# Fitting an antibody to an acidic surface

How does an antibody hold on to a surface full of carboxylates? Acidic side chains are comfortable in water, as are exposed backbone carbonyls, and a binder that covers them has to offer something in return. That was the problem posed by this site on the divalent cation tolerance protein from Micrococcales, where such groups lay among a few aromatic rings.

The target sequence: MSAPVPGHDLLEVRISAPAEHAQRLARLLVEERLAACAQVLPNMTSTFRWDGQVATELEQLILAKTHRSRFAAILERVGAEHPYDVPEILAVPIVDVSESYAAWLATEVGAATDPTDPTDTRDTTGRGDT

The starting antibody Fv: VH: QVQLQESGPGLVKPSETLSLTCTVSGFSATNRNIHWVRQAPGKGLEWLGVIRSGGYTYYNTPFTSRLTISVDTSKNQFSLKLSSVTAADTAVYYCARDYRAYIDHWGQGTLVTVSS VL: EIVLTQSPDFQSVTPKEKVTITCRASQSVNSAVHWYQQKPDQSPKLLIKHTSQLVSGIPSRFSGSGSGTDFTLTINSLEAEDAATYYCQQSYSTRYTFGQGTKLEIK

Predicted complex (target, then binder):
Amino acid sequence: MSAPVPGHDLLEVRISAPAEHAQRLARLLVEERLAACAQVLPNMTSTFRWDGQVATELEQLILAKTHRSRFAAILERVGAEHPYDVPEILAVPIVDVSESYAAWLATEVGAATDPTDPTDTRDTTGRGDT
Amino acid sequence: QVQLQESGPGLVKPSETLSLTCTVSGFSATNRNIHWVRQAPGKGLEWLGVIRSGGYTYYNTPFTSRLTISVDTSKNQFSLKLSSVTAADTAVYYCARDYRAYIDHWGQGTLVTVSS
Amino acid sequence: EIVLTQSPDFQSVTPKEKVTITCRASQSVNSAVHWYQQKPDQSPKLLIKHTSQLVSGIPSRFSGSGSGTDFTLTINSLEAEDAATYYCQQSYSTRYTFGQGTKLEIK
């Protein structure tokens, strides 16, 4: 059984979408390695204020497991593909996680946790804080 | 009350640029998806394009080289420019508000005639 | 491009009868089909969203069904005020398309 570890820089990203788009967006996130896993919860009723009125709408919820380093790319990519004016795209921190799941997650989104890996030949130019 | 109102010249000469403004009220133009749709006399609805939140634009394929859609949030206005017009561009032009992947409000429409 | 083909193009109908209008998509659009009514010299008006969801204020005689490629708008007991042109529209693509329209007239 994998021991729990802190979820340093791991996120659950939540995205609301119409039923006809939720699975497509979830697939896009995983295929493009923006998330390691994207779960879709059907049959959600959302209540919110819009244009001064309280609205109630049927939609679905995407729960995406990812790394903090991917969040800006998720915002850009989902924002371009999402049908809503102002889509709900938010992140919740993962406080604890099983070690094996954390390792798998980081690998699938390209957020390597071992910078001394001798097989890593990717060019990392341009991301310095100076 | 949500309203969209198209305005612009009713007559445009061939080869010139058709330029329309959509003034919105009852909601802010900031971070809104607004569509343009036209209807030639006696014909069906033809989708032209959309400007989405963040300023991204998507155009119907035949119009990609001639069409520009833009927004001025300080004036609560959207604009459409269609260059190199011909008689085939004679139509009623609508601006329309998107709401969660469908159009919930349409402007009154403005007739633009392309003729010399 | 996702093409929507409506049937029929035109129908003359008797009040109180049931009317069925079909919309066929050239590829699956899941449930992202919406229906609009347009009366002469008026802007279109939304009737049905997301295939089957009746818009507030629209009479319950209107209903929608379908999925994937085949969609139907039904008017269960036609009234004289329903004489109009009806359009289906898909929003599965960021580029929307409309069906060619179905004109209903009263006999």

The structures and changes in binding described here were all computed, and none was measured. HC and LC mark residues of the antibody's heavy and light chains, numbered sequentially along each chain, and residues without either label belong to the target.

## The heavy chain and the loops around D51 and D85

The first design combined HC R52Y in CDR-H2 with LC A32Y in CDR-L1, and it ranked far lower than the starting antibody. HC R52 had donated hydrogen bonds to the backbone of A80 and H82, while LC A32 had rested against E20. The variant could not be placed reliably, so crowding by either tyrosine was only a possible explanation.

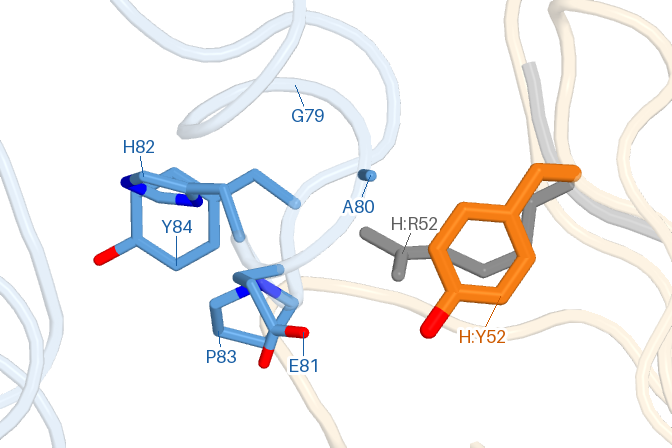
HC R52Y, laid onto the earlier design's pose near target A80 and H82, with the old side chain gray, the new one orange and target residues blue. Dashes in these pictures mark polar contacts in a single prediction; the text follows the consensus of the predictions, so the two can differ.

HC N33W/R52K underperformed in silico. In CDR-H1, the tryptophan lay against P83, Y84 and D85 but gave up the asparagine's hydrogen bonds, and the lysine found no steady partner. HC S53 also lost its bond to the D85 backbone. Added surface seemed a poor trade for polar contacts, though neither substitution could be blamed alone.

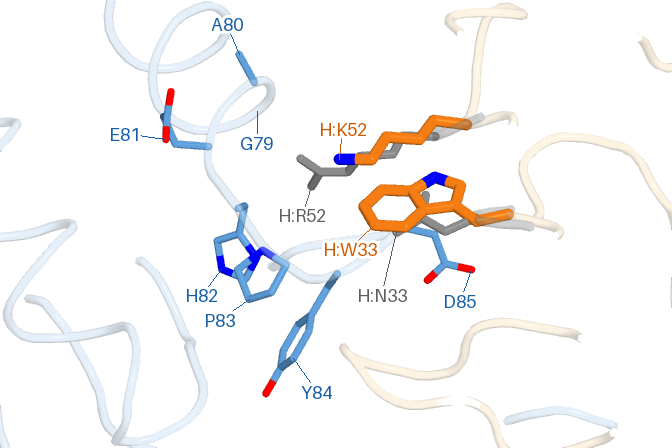
HC N33W/R52K beside target residues G79 to D85.

HC R32L, in CDR-H1, was predicted to be very harmful. The arginine had lain against W50 and D85 and formed a salt bridge with D51. Leucine offered hydrocarbon but no charge for those acids, which may be why no dependable binding arrangement emerged.

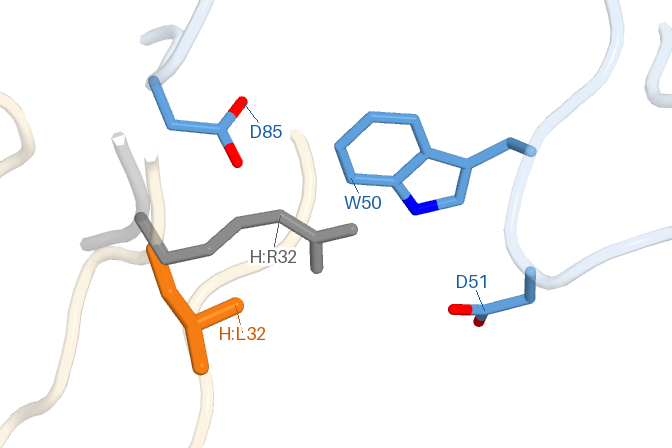
HC R32L with target W50, D51 and D85.

Next came HC N33F/R52K/Y58K/A101P, which was expected to be a much weaker binder. It replaced the backbone-binding side chains of HC N33 and HC R52, a tyrosine grazing A80, and a CDR-H3 alanine resting on P83. The modelled complex was too uncertain to show which change mattered.

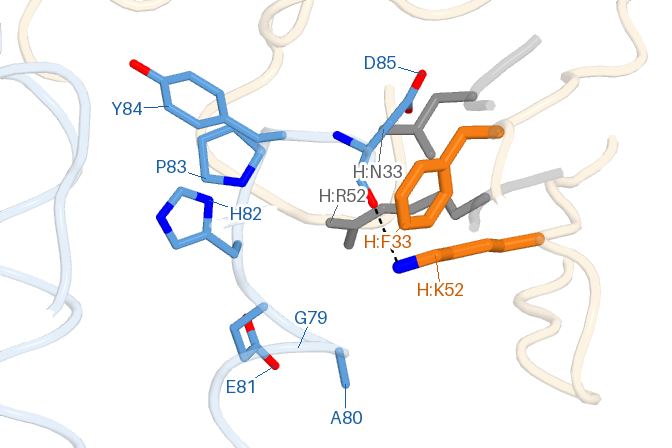
HC N33F/R52K near target residues G79 to D85.

With HC R32Y, predicted affinity was far lower. An aromatic ring might have suited W50, but it could not replace the salt bridge to D51, and no trustworthy structure resulted. Together with the leucine, this suggested a need for positive charge here. The starting antibody remained the current lead.

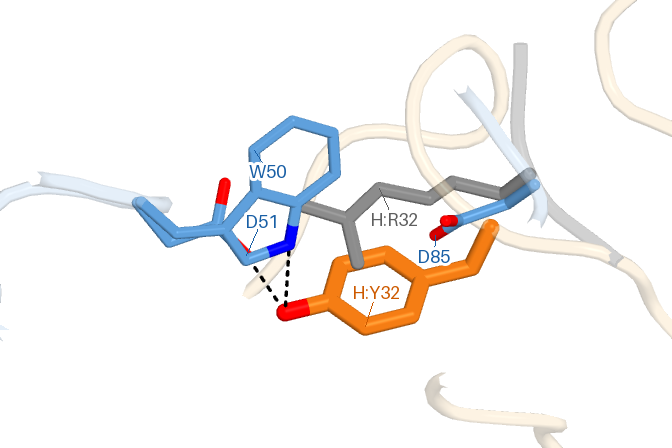
HC R32Y with target W50, D51 and D85.

## Around H21 and the stretch from G79 to D85

HC G54N with LC S91D ranked higher and became the current lead. In CDR-L3, the aspartate kept the backbone hydrogen bond to H21 and added one from its side chain, despite sitting near the like charge of E20. The new asparagine only brushed G79 and A80, while HC Y56 gained a bond to E76. The extra bond to H21 was a plausible contributor.

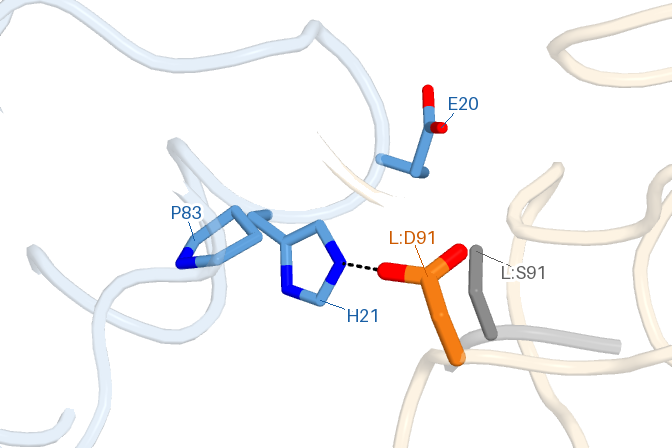
LC S91D with target E20, H21 and P83.

Pairing HC R52H with LC H50S was predicted to be harmful, and the pair was dropped. The arginine had been bonding to the backbone of G79, H82 and Y84, whereas the shorter histidine scarcely reached that stretch. In CDR-L2, serine kept a hydrogen bond to E20 but lost the ring's packing against P18 and E20. Either loss could have mattered.

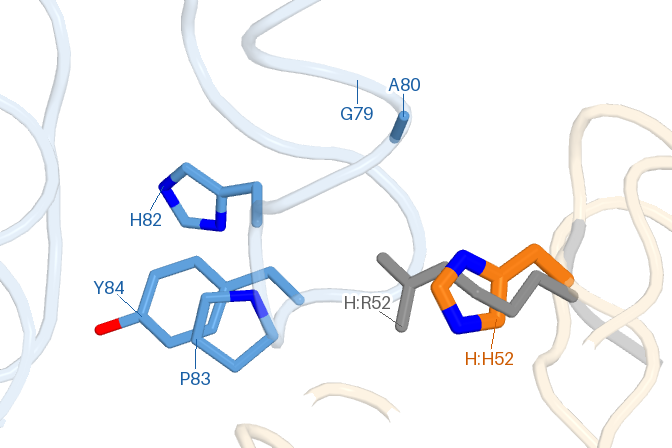
HC R52H with target G79, A80, H82 and Y84.

HC D98N, in CDR-H3, outperformed the current lead in silico and was carried forward. The aspartate had sat close to D85, one negative charge facing another. Asparagine, nearly the same shape but neutral and able to donate hydrogen bonds, bonded to D85 and the P83 backbone. This single substitution apparently turned a repulsion into an attraction.

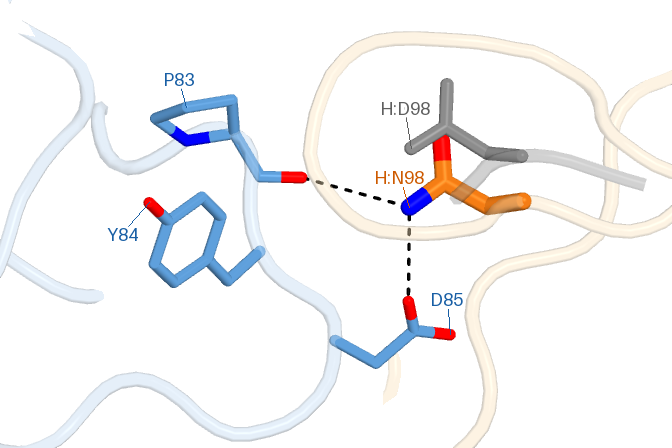
HC D98N with target P83, Y84 and D85.

The design carrying HC Y56L/Y58F/Y102T and LC S31T was expected to be a stronger binder, and all four substitutions were kept. The CDR-H2 tyrosines had hydrogen-bonded to E76 and the A80 backbone; leucine and phenylalanine instead settled against A80, a natural partner for nonpolar groups. LC T31 gained a bond to E20, while HC T102 had no lasting contact. Their separate contributions remained unresolved.

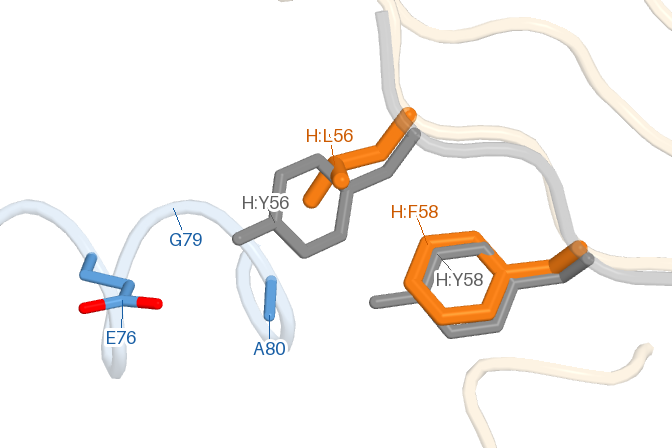
HC Y56L/Y58F with target E76, G79 and A80.

## The acids D51 and E57, and the P83 loop

HC F27Y/R97S together with LC N30R/Y92F ranked far lower and was set aside. Serine removed the salt bridge from HC R97 to D51, and HC Y99 lost its hold on E57. LC R30 stayed against E20 without the asparagine's bond to Q23, LC F92 still met R24, and HC Y27 made no steady contact. The lost salt bridge was a reasonable suspect, though it was not tested alone.

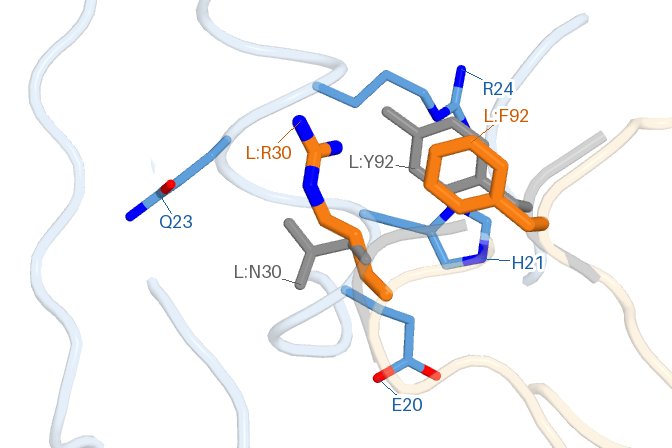
LC N30R/Y92F with target E20, Q23 and R24.

Predicted affinity was higher with HC R52K/A101G, which became the current lead. Where alanine had leaned on P83, glycine made a backbone-to-backbone hydrogen bond with it. Lysine kept only the H82 bond from the arginine's set but lay against A80, and HC R32 regained a salt bridge to D85. Removing the methyl group may have let the backbones approach. Lysine had also appeared in losing designs, so its own effect was unclear.

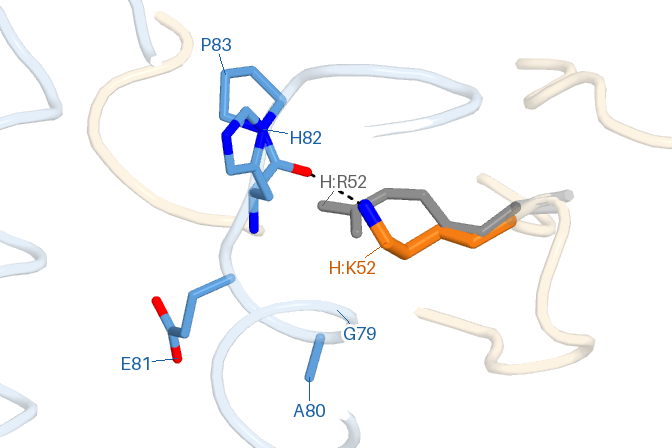
HC R52K with target G79, A80 and H82.

HC R32K/Y99F/G101Y plus LC Y92F underperformed badly in silico. HC K32 retained W50 and D51 but lost D85, and HC F99, lacking the hydroxyl, lost E57. HC Y101 traded the backbone bond for contact with P18, P83 and Y84, while LC F92 stayed on R24. Several polar links thus vanished together, and the new contacts evidently did not compensate.

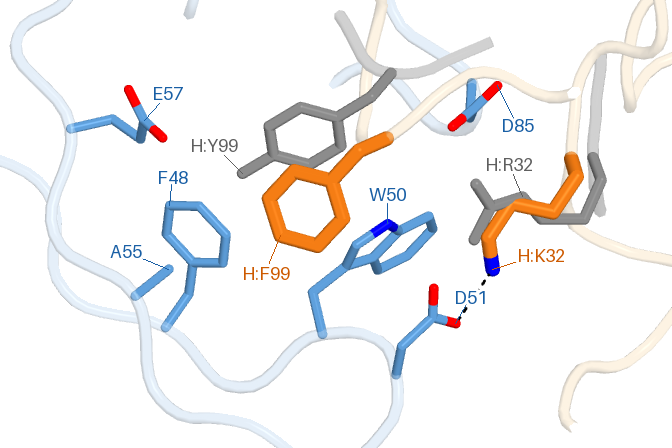
HC R32K/Y99F with target W50, D51, E57 and D85.

HC N33F with LC T31S was expected to be a weaker binder. The phenylalanine kept the backbone bond to D85 and added contact with Y84, and the serine still bonded to E20, so the contacts did not explain the decline. Every design with an aromatic ring at HC position 33 had lost ground, although always alongside other changes.

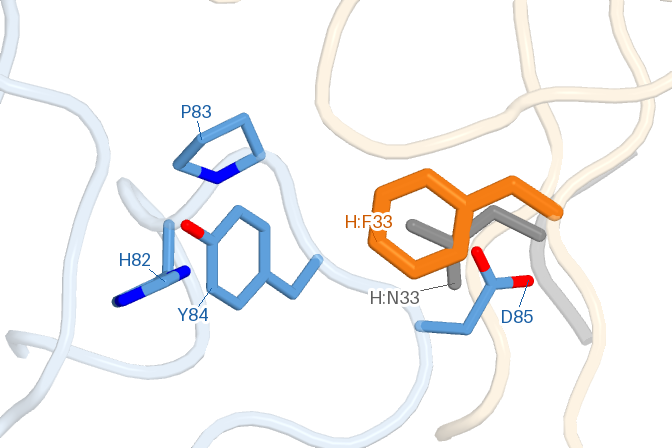
HC N33F with target P83, Y84 and D85.

## The light chain and the helix bearing E20, H21 and R24

LC T31S/D91S restored two starting residues and ranked lower. LC S31 kept its bond to E20, but LC S91 held H21 only through its backbone. Relief from the like charge of E20 brought no net benefit, which suggested that the aspartate's bond to H21 was worth its cost. Still, LC T31S was shared with the preceding design and could have contributed to both declines.

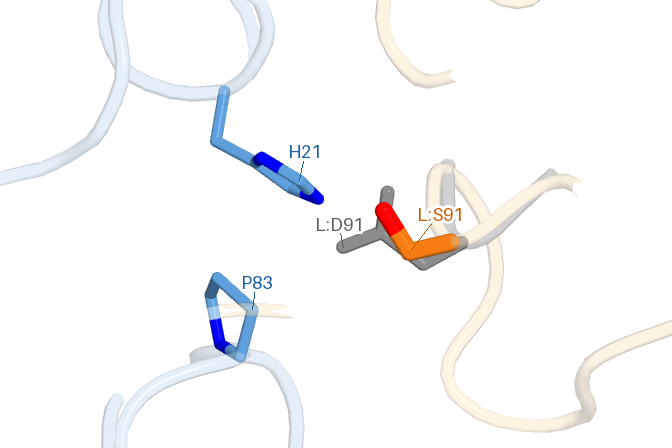
LC D91S with target H21 and P83.

On its own, LC A32N was predicted to be strongly harmful. Asparagine stayed against E20 and even added a hydrogen bond to H21, but LC H50 lost contact with P18 and HC R32 lost its salt bridge to D85. The larger side chain may have nudged the whole antibody out of register.

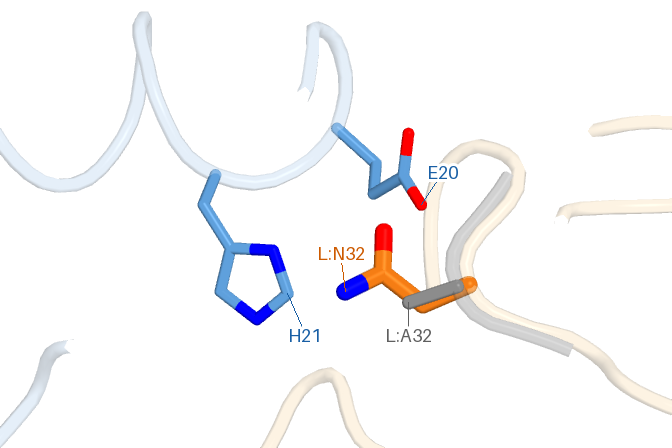
LC A32N with target E20 and H21.

For LC H34L/Y92Q, predicted affinity was lower. The tyrosine had lain against R24, where a ring can support an arginine's flat charged group, while glutamine only skimmed the helix. Leucine lost the histidine's faint contact with E20, and LC D91 lost its side-chain bond to H21. A looser fit on the helix seemed the likely cause.

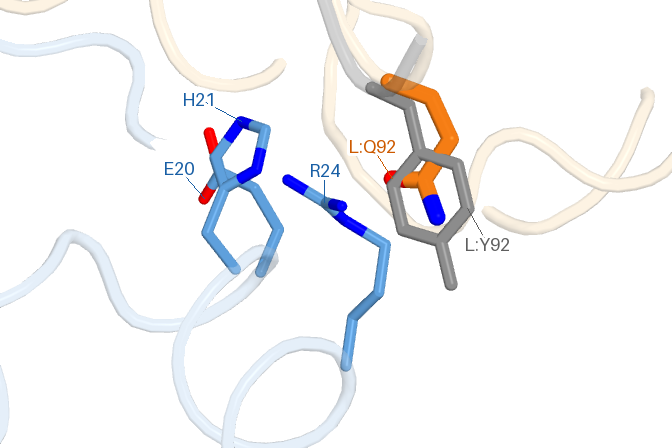
LC Y92Q with target E20, H21 and R24.

LC A32T ranked far below the current lead. Threonine touched E20 as alanine had, yet the salt bridge from HC R32 to D85 disappeared again. The local contacts explained little, but the results with threonine, asparagine and the earlier tyrosine were all consistent with a space too tight for much more than a methyl group.

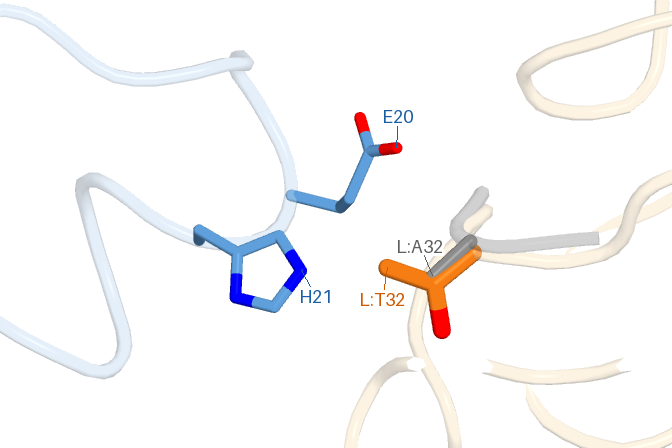
LC A32T with target E20 and H21.

## The interface as a whole

The best design overall was the one that introduced HC R52K/A101G. It carried HC R52K/G54N/Y56L/Y58F/D98N/A101G/Y102T and LC S31T/S91D, ranked far higher than the start, and had a confidently modelled interface.

Its sequence: VH: QVQLQESGPGLVKPSETLSLTCTVSGFSATNRNIHWVRQAPGKGLEWLGVIKSNGLTFYNTPFTSRLTISVDTSKNQFSLKLSSVTAADTAVYYCARNYRGTIDHWGQGTLVTVSS VL: EIVLTQSPDFQSVTPKEKVTITCRASQSVNTAVHWYQQKPDQSPKLLIKHTSQLVSGIPSRFSGSGSGTDFTLTINSLEAEDAATYYCQQDYSTRYTFGQGTKLEIK

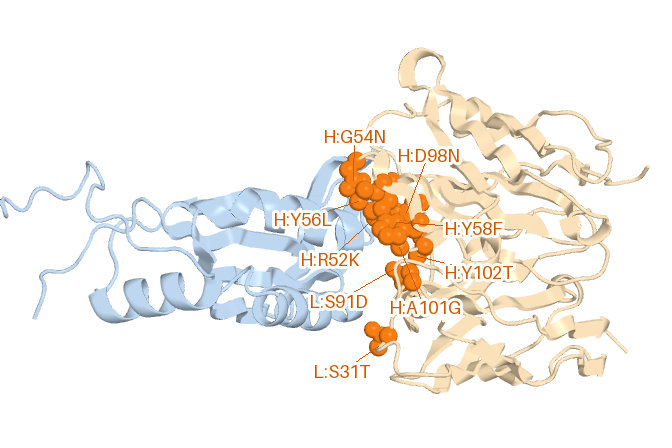
The whole final complex, with the target pale blue, the binder pale orange and side chains that differ from the start as orange spheres.

So what did this target want? The predictions favored positive charges facing its acids: HC R32 at D51 and D85, and probably HC R97 at D51. HC R100 at E59 and LC K49 at E57 fitted that pattern but were never varied. Rings sat well at HC Y99, which met W50 and bonded to E57, and at LC Y92, against R24.

Along the P83 loop, the predictions favored compact residues able to hydrogen-bond, most clearly the neutral amide of HC N98, along with HC N33 and HC G101. The preferred combinations also placed a long donor at HC position 52, nonpolar HC L56 and HC F58 on A80, LC T31 and LC H50 at E20, and LC D91 at H21.

The clearest things to avoid, by these predictions, were an uncharged residue at HC position 32, an acid at HC position 98, and anything larger than alanine at LC position 32. Aromatic bulk at HC positions 33 and 101 also looked unfavorable, though that evidence came only from combined substitutions.